A histidine sits on a strand of the YbjN domain-containing protein from Phaeodactylibacter, with a glutamate next door and phenylalanines nearby. This mix of polar and oily surface is the target for a 67-residue helical minibinder. None of these binders has been made or tested, so every structure and outcome here is a prediction.

Target sequence: MTTKKVQRALDKAGYHYEGEPGAWLLYESKYILLLFSDETENRLRIFTPVIESNEIGPQQLEQMLTANFLDAQDARYSLHEGFVVSLFTHPLRSMTREQLYDGIQQVINLSRSFGSSYSGSSAGPDPPLEKEEDEALKKRT

Starting binder: GPSKFTRYVGFIFRFLAKALKHLGYKNVKEILEVAFDIVLKHLAKFSDKVEEVREEKEEMIEEILAE

This is the structural model for those sequences.
């Protein structure tokens, strides 16, 4: 893909986003993702923050490294500027539209899995919304 | 104390500020102010606390940029 083809792929799938070509803020479900394409370095990066790294200890970091091997598919937990992020990277030119869409979903899934697997720890705020807190009541009515 | 939704918005904008600075953007404050209204419009589907956060906009951005 090229940077322009990435933007066309986002439009075709109906993703909501803002930004300039090569640097997009993507809104998907309760998640806010950053997408960057770099034609010079031949890279696409997709990432979302999971927790501030000062909120977790070495044991949780080791558990994240284990999850990167066992559970994360092509995404991974990574460190960026004092945050733990859920990150997907791919060579830009060889990337297909389907790989882009799958990468977006993998980043979201890995971020969601952190909240599920480590909910008793100093996890950062889940994408949290009072409307979700009412789901059990709605199911009963 | 601030609502769970307000803390989440603060968390997102702290991250966005750091990412923009790392990438060399010089107009980070302007980008955060524009992005704030757009992000909240999207998140309004998931929370009844949007107006609480909107009223805190300028204070939140100033605190983030003071870091």
């Amino acid at each position: 893909m090229t940077t322009k083809k990435v933007q066309r792929a986002l439009d075709k799938a109906g993703y909501h986003y803002e930004g300039e070509p090569g640097a997009w803020l993507l809104y998907e479900s309760k998640y806010i993702l950053l997408l960057f394409s770099d034609e010079t370095e031949n890279r696409l990066r997709i990432f979302t923050p999971v927790i501030e790294s000062n909120e977790i200890g070495p044991q949780q970091l080791e558990q994240m490294l284990t999850a990167n091997f066992l559970d994360a598919q092509d995404a991974r937990y990574s460190l960026h500027e004092g945050f733990v992020v859920s990150l997907f990277t791919h060579p830009l030119r060889s990337m297909t539209r389907e790989q882009l869409y799958d990468g977006i979903q993998q980043v979201i899934n890995l971020s969601r899995s952190f909240g599920s697997s480590y909910s008793g720890s100093s996890a950062g705020p889940d994408p949290p919304l009072e409307k979700e807190e009412d789901e059990a009541l709605k199911k009963r009515t | 104390g601030p609502s769970k939704f307000t803390r989440y918005v603060g968390f997102i904008f702290r991250f966005l500020a750091k990412a923009l600075k790392h990438l060399g953007y010089k107009n980070v404050k302007e980008i955060l102010e524009v992005a704030f209204d757009i992000v909240l419009k999207h998140l309004a589907k998931f929370s009844d606390k949007v107006e609480e956060v909107r009223e805190e906009k300028e204070e939140m951005i100033e605190e983030i940029l003071a870091e």

Each step alters the parent sequence, meaning the best design so far, and is compared with it.

## Step 1: Y8R

Y8R underperforms in silico. On the binder's first helix, Y8 hydrogen-bonds to the backbone of target K30 and rests against P127 and P128. A flexible, charged arginine may suit those prolines poorly, but the variant cannot be placed reliably, so the cause is uncertain.

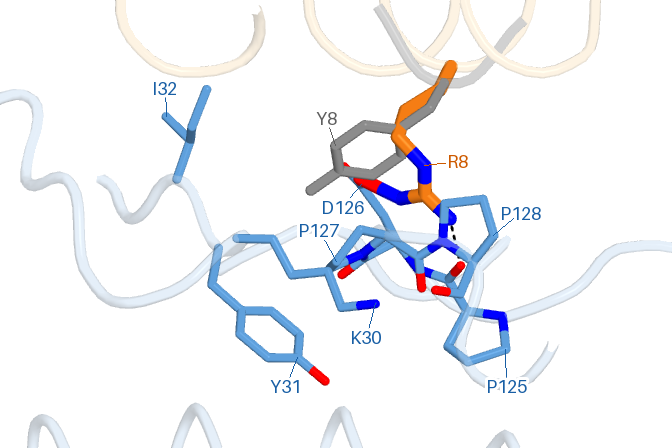
Y8R near target K30, P127 and P128, with the old side chain gray, the new one orange and target residues blue. Here and below, any dashes link polar atoms that lie close in one sampled model; the text counts only contacts that most of the models share.

## Step 2: K4H and D48R

Together, K4H and D48R are predicted to impair binding. Binder K4 lies against target P128, while binder D48, in a loop, grazes target E130 and K131. Neither replacement holds a steady contact, and binder A44 loses its backbone hydrogen bond to target K131. Either substitution could be responsible.

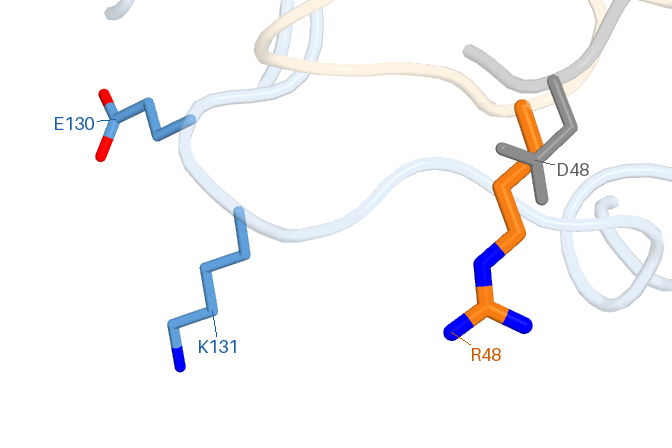
D48R beside target E130 and K131.

## Step 3: F11L and K49R

With F11L and K49R, the modelled interaction gets weaker. Leucine keeps the phenylalanine's contacts with target P49, V50, I51 and F83 but no longer reaches E52 or P125. Binder R49 gains a salt bridge to target E132, while binder Y8, H22 and A44 each give up some contact.

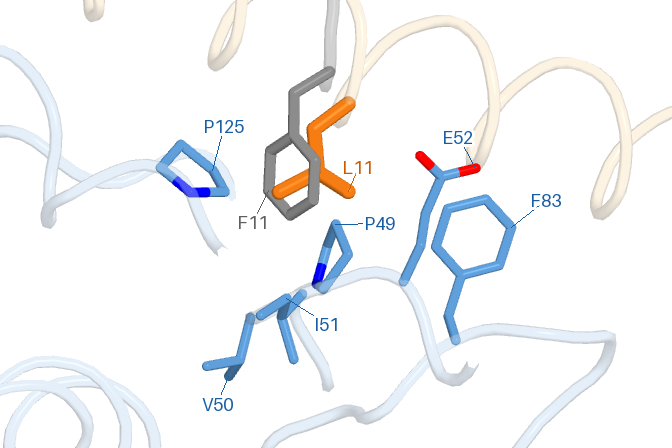
F11L among target P49, I51, E52 and F83.

## Step 4: K49R

Alone, K49R leaves predicted binding about the same, and the parent sequence stays. The loop lysine leans on target E130, which arginine only brushes. This suggests that the smaller side chain at binder position 11 was the main problem in step 3.

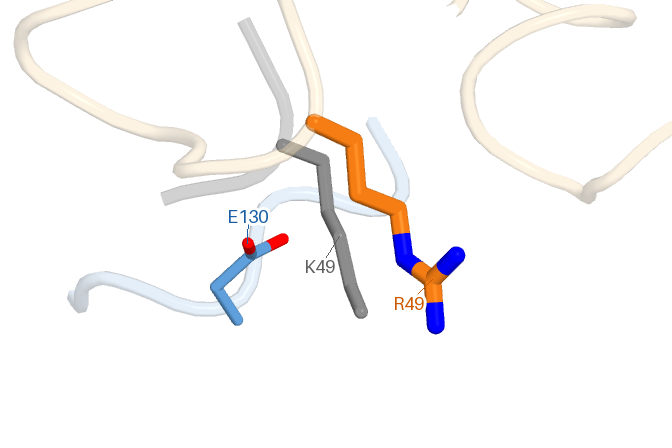
K49R next to target E130.

## Step 5: H42S and K49N

Pairing H42S with K49N brings a predicted loss. H42, on the binder's second helix, meets target Y27 and hydrogen-bonds to the S29 backbone, while binder K49 touches target E130. Serine may be too short to do the histidine's job, but the substitutions are not separated and the variant has no dependable pose.

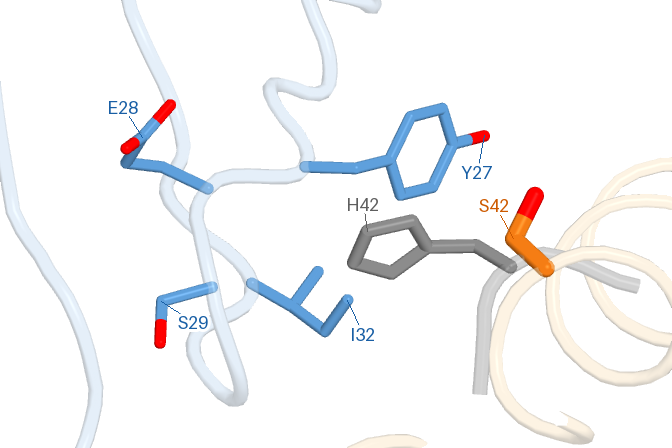
H42S laid onto the parent's pose, near target Y27, S29 and I32.

## Step 6: F46I

F46I is predicted to destabilize the complex. The binder's ring spreads across target S29, K30 and L129, a surface that compact, branched isoleucine probably covers less well. With the variant's position unresolved, that explanation remains tentative.

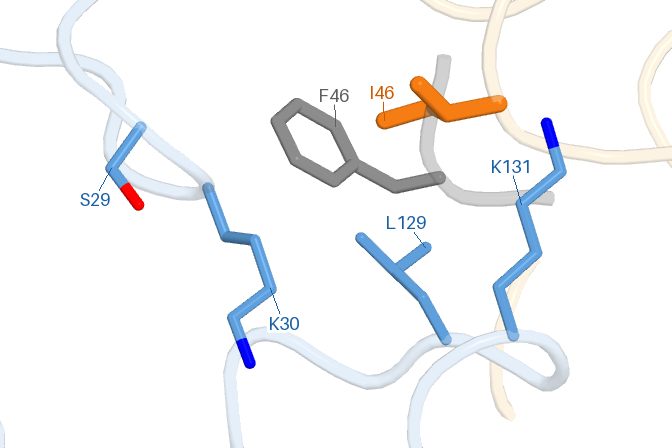
F46I overlaid on the parent's pose, with target S29, K30 and L129.

## Step 7: F5L and I38N

The variant carrying F5L and I38N outperforms the parent sequence in silico by a wide margin. Binder position 5 stays peripheral, near target P128. At position 38, isoleucine touched target E18 and Y27, whereas asparagine gives the acidic E18 a hydrogen-bond partner.

The binder also shifts. Its K4 and R7 form salt bridges with target E55 and E52, respectively, while its R14 releases E52 and its F11 leaves target V50 and I51. The gain may come from this broader rearrangement, and neither substitution can take sole credit. Both are carried forward.

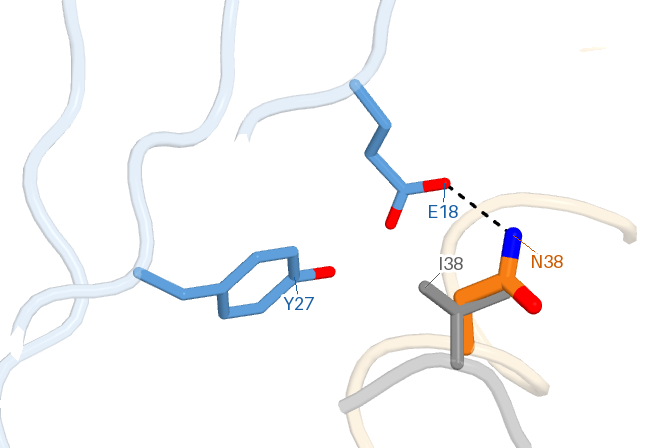
I38N beside target E18 and Y27.

## Step 8: L5M and H42V

L5M with H42V produces a large predicted loss. Binder M5 settles against target P128. Valine keeps contact with target Y27 but has no polar side-chain atom to bond with the S29 backbone. The pose moves, and the salt bridges from binder K4 and R7 disappear, plausibly adding to the damage.

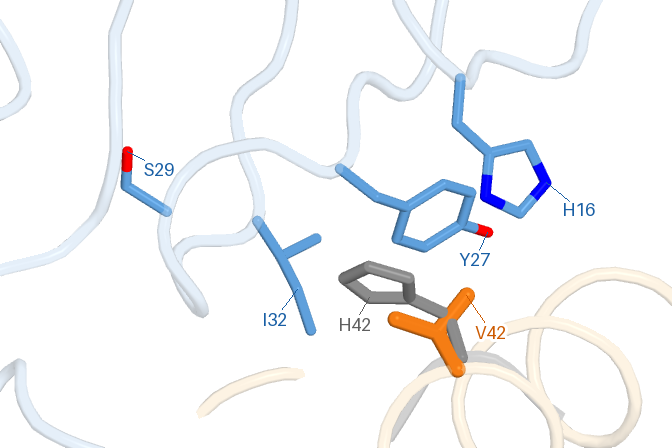
H42V among target H16, Y27, S29 and I32.

## Step 9: S47N

S47N is predicted to impair binding severely. The binder's loop serine hydrogen-bonds to target E130, while the longer asparagine bonds to the P128 backbone instead. The binder shifts, recovering its R14 bridge to target E52 but losing those from its K4 and R7. A small loop change apparently can unsettle distant contacts.

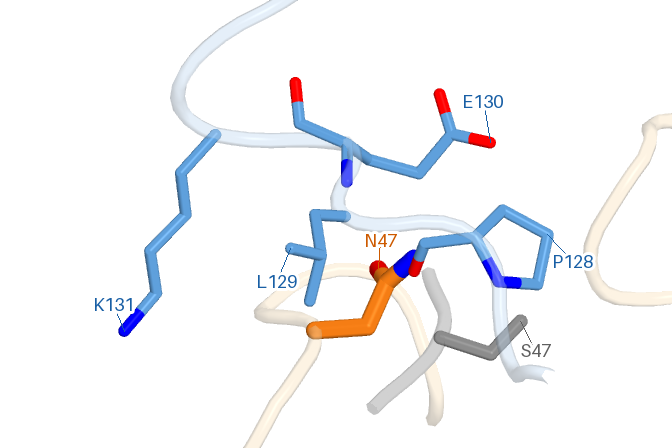
S47N alongside target P128, L129, E130 and K131.

## Step 10: F15E

F15E is predicted to improve binding and joins the parent sequence. Phenylalanine lay against target L34, F36 and F47. Glutamate retains F47 and hydrogen-bonds to H80, the target's strand histidine, despite the nearby negative charge of E81. Binder V39 and H42 also gain contact with target I32, so the benefit could reflect the new bond, better seating of the second helix, or both.

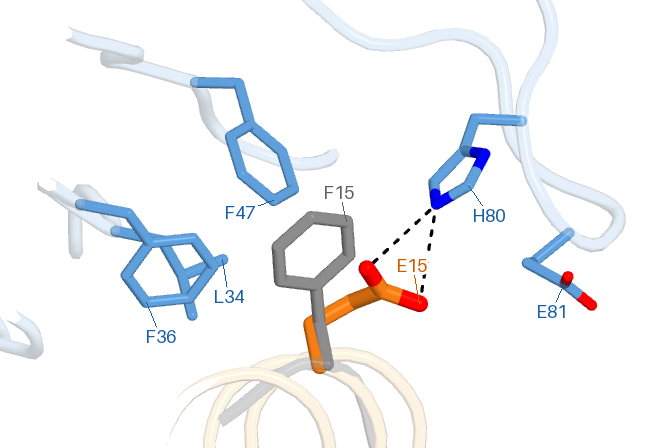
F15E among target L34, F36, F47, H80 and E81.

## Step 11: F46Y

F46Y makes little difference in silico and is not kept. Tyrosine still covers target S29 and K30, though the L129 contact and the backbone hydrogen bond to K131 go. Given isoleucine's result, an aromatic ring may be what matters here.

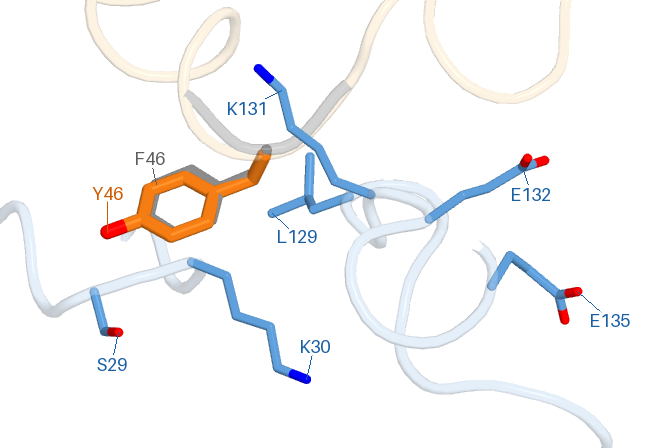
F46Y near target S29, K30, L129 and K131.

## Step 12: Y8I and E15L

After Y8I and E15L, the modelled interaction is about as strong as before, so neither is adopted. Binder position 8 trades target P49 and P128 for F83. Binder L15 touches target F36, F47, H80 and E81 without a hydrogen bond. The bond to H80 therefore looks replaceable, perhaps by nonpolar contact and relief from charge repulsion.

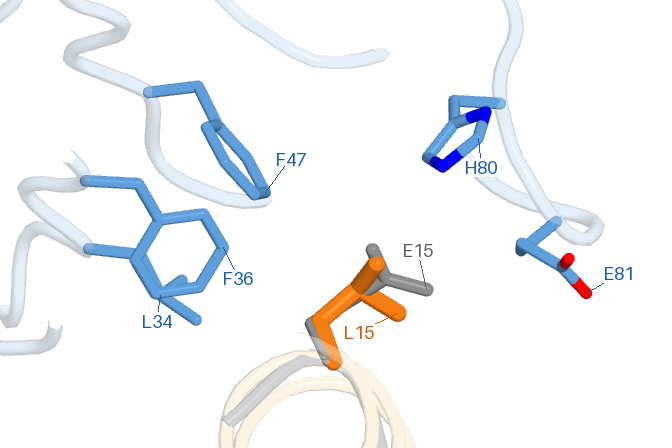
E15L facing target F36, F47, H80 and E81.

## Step 13: F11Y and N38H

F11Y plus N38H yields no clear predicted gain or loss, and the parent sequence stands. Tyrosine preserves most of the ring's contacts and hydrogen-bonds to target H80, while binder E15 loses that bond and its closeness to target E81. Binder H38 bonds to target E18 just as asparagine did.

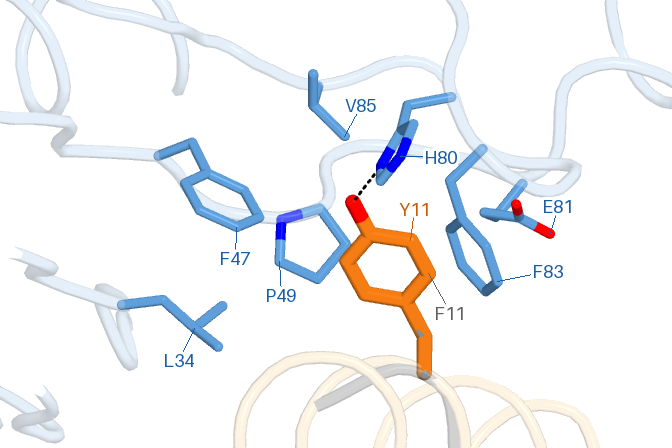
F11Y surrounded by target F47, P49, H80, F83 and V85.

## Step 14: K4R and Y8N

Combining K4R and Y8N is roughly neutral in silico, and both are set aside. Arginine maintains the salt bridge to target E55. Asparagine only skims target P49 and F83, and binder F46 loses contacts with target L129 and K131. In this pose, the binder seems able to spare its Y8 ring.

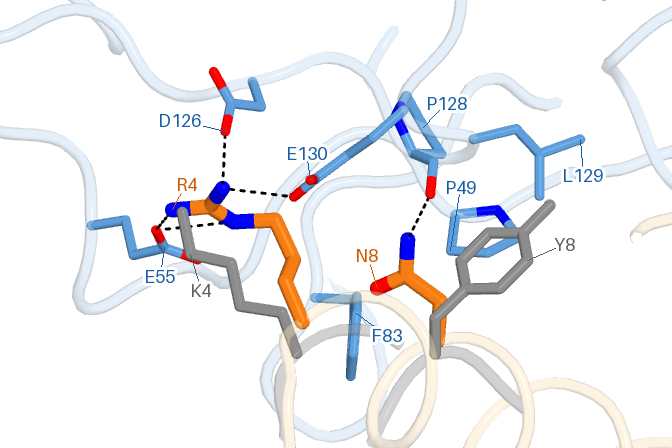
Y8N and K4R with target P49, E55, F83 and P128.

## Step 15: V39F and H42S

V39F and H42S are jointly predicted to destabilize the complex. Binder F39 touches target I32 but loses Y27, and serine gives up the hydrogen bond to target S29. Binder I12 and L43 shed contacts too. Every replacement of H42 so far has accompanied a loss, although always with a second substitution.

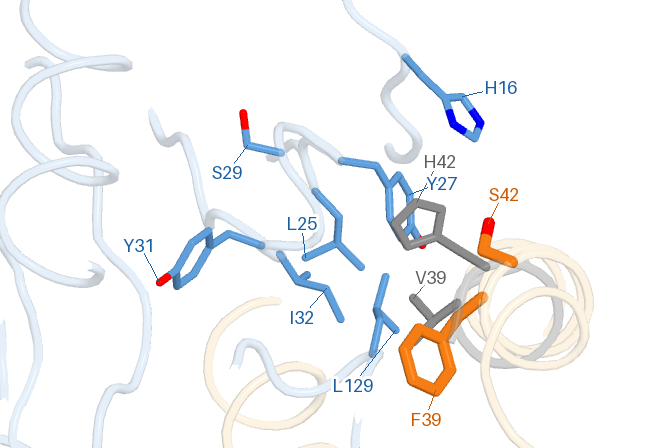
V39F and H42S near target Y27, S29 and I32.

## Step 16: E15D and L16A

Predicted binding holds steady with E15D and L16A, leaving the parent sequence in place. The shorter aspartate still hydrogen-bonds to target H80. Alanine loses leucine's contacts with target A23 and L25, but binder F13 picks up L25, which may compensate.

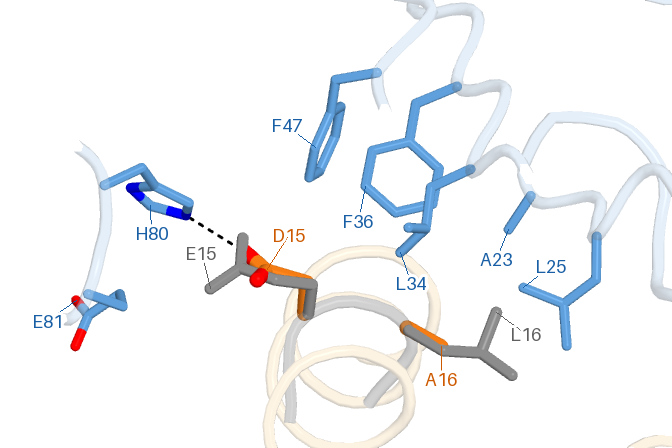
E15D and L16A with target A23, L25, F36, F47 and H80.

## Step 17: L20Y

L20Y performs much like the parent sequence in silico and is not retained. Tyrosine stays against target E20 and A23 and adds hydrogen bonds to their backbones. Such bonds may gain little when they merely replace bonds to water.

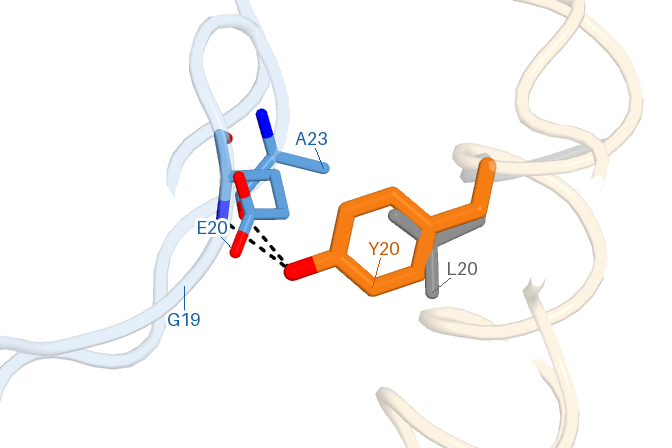
L20Y beside target G19, E20 and A23.

## Step 18: R7L and I31V

R7L with I31V leaves the modelled interaction essentially unchanged, and neither is carried forward. Leucine forfeits the salt bridge to target E52, while valine preserves contact with target E20. New contacts from binder Y8, F13 and E15 may offset the loss, or that bridge may contribute little.

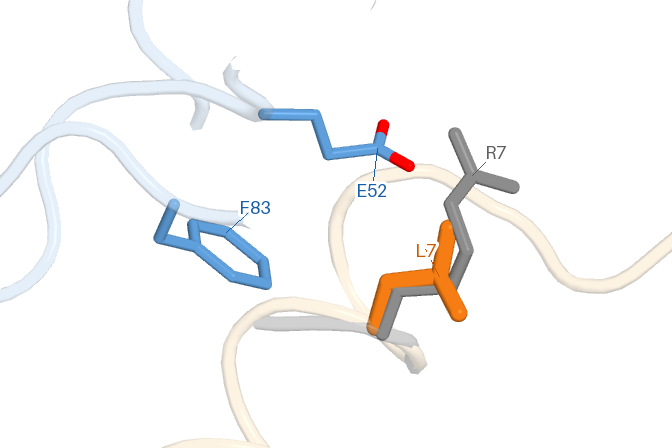
R7L near target E52 and F83.

## What this target wants

The best design carries F5L, F15E and I38N, and it far outperforms the start in silico, with a confidently predicted interface.

Final binder: GPSKLTRYVGFIFRELAKALKHLGYKNVKEILEVAFDNVLKHLAKFSDKVEEVREEKEEMIEEILAE

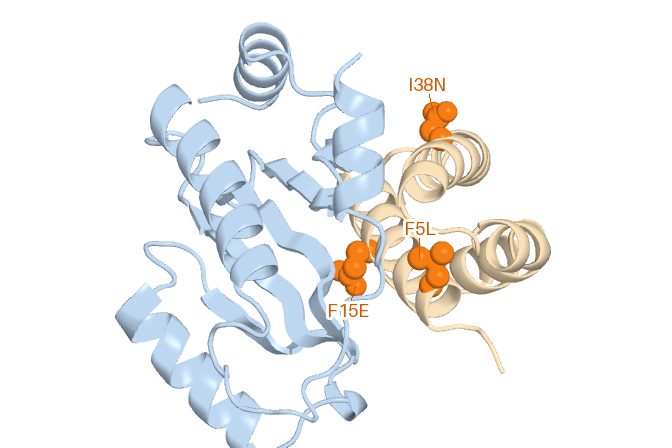
The final complex, with the target pale blue, the binder pale orange and the side chains changed by F5L, F15E and I38N as orange spheres.

On the binder's first helix, the predictions favor an aromatic ring at position 11, against target F47, P49 and F83, with nonpolar binder I12 alongside. Position 15, facing target H80, does better with glutamate than phenylalanine, and aspartate or leucine is tolerated in paired substitutions. Lysine or arginine at position 4 pairs with target E55, while the bridge from binder R7 appears dispensable.

On the second helix, they favor a hydrogen-bond donor at 38 for target E18, histidine at 42 for target Y27 and the S29 backbone, and an aromatic ring at 46. The evidence for 38 and 42 comes only from paired substitutions. Serine suits the loop at 47.

The predictions argue against arginine at 8, smaller side chains at 11, 42 or 46, and asparagine at 47. The largest predicted losses come with shifts of the whole binder, so each substitution needs to suit the overall pose as well as its immediate neighbors.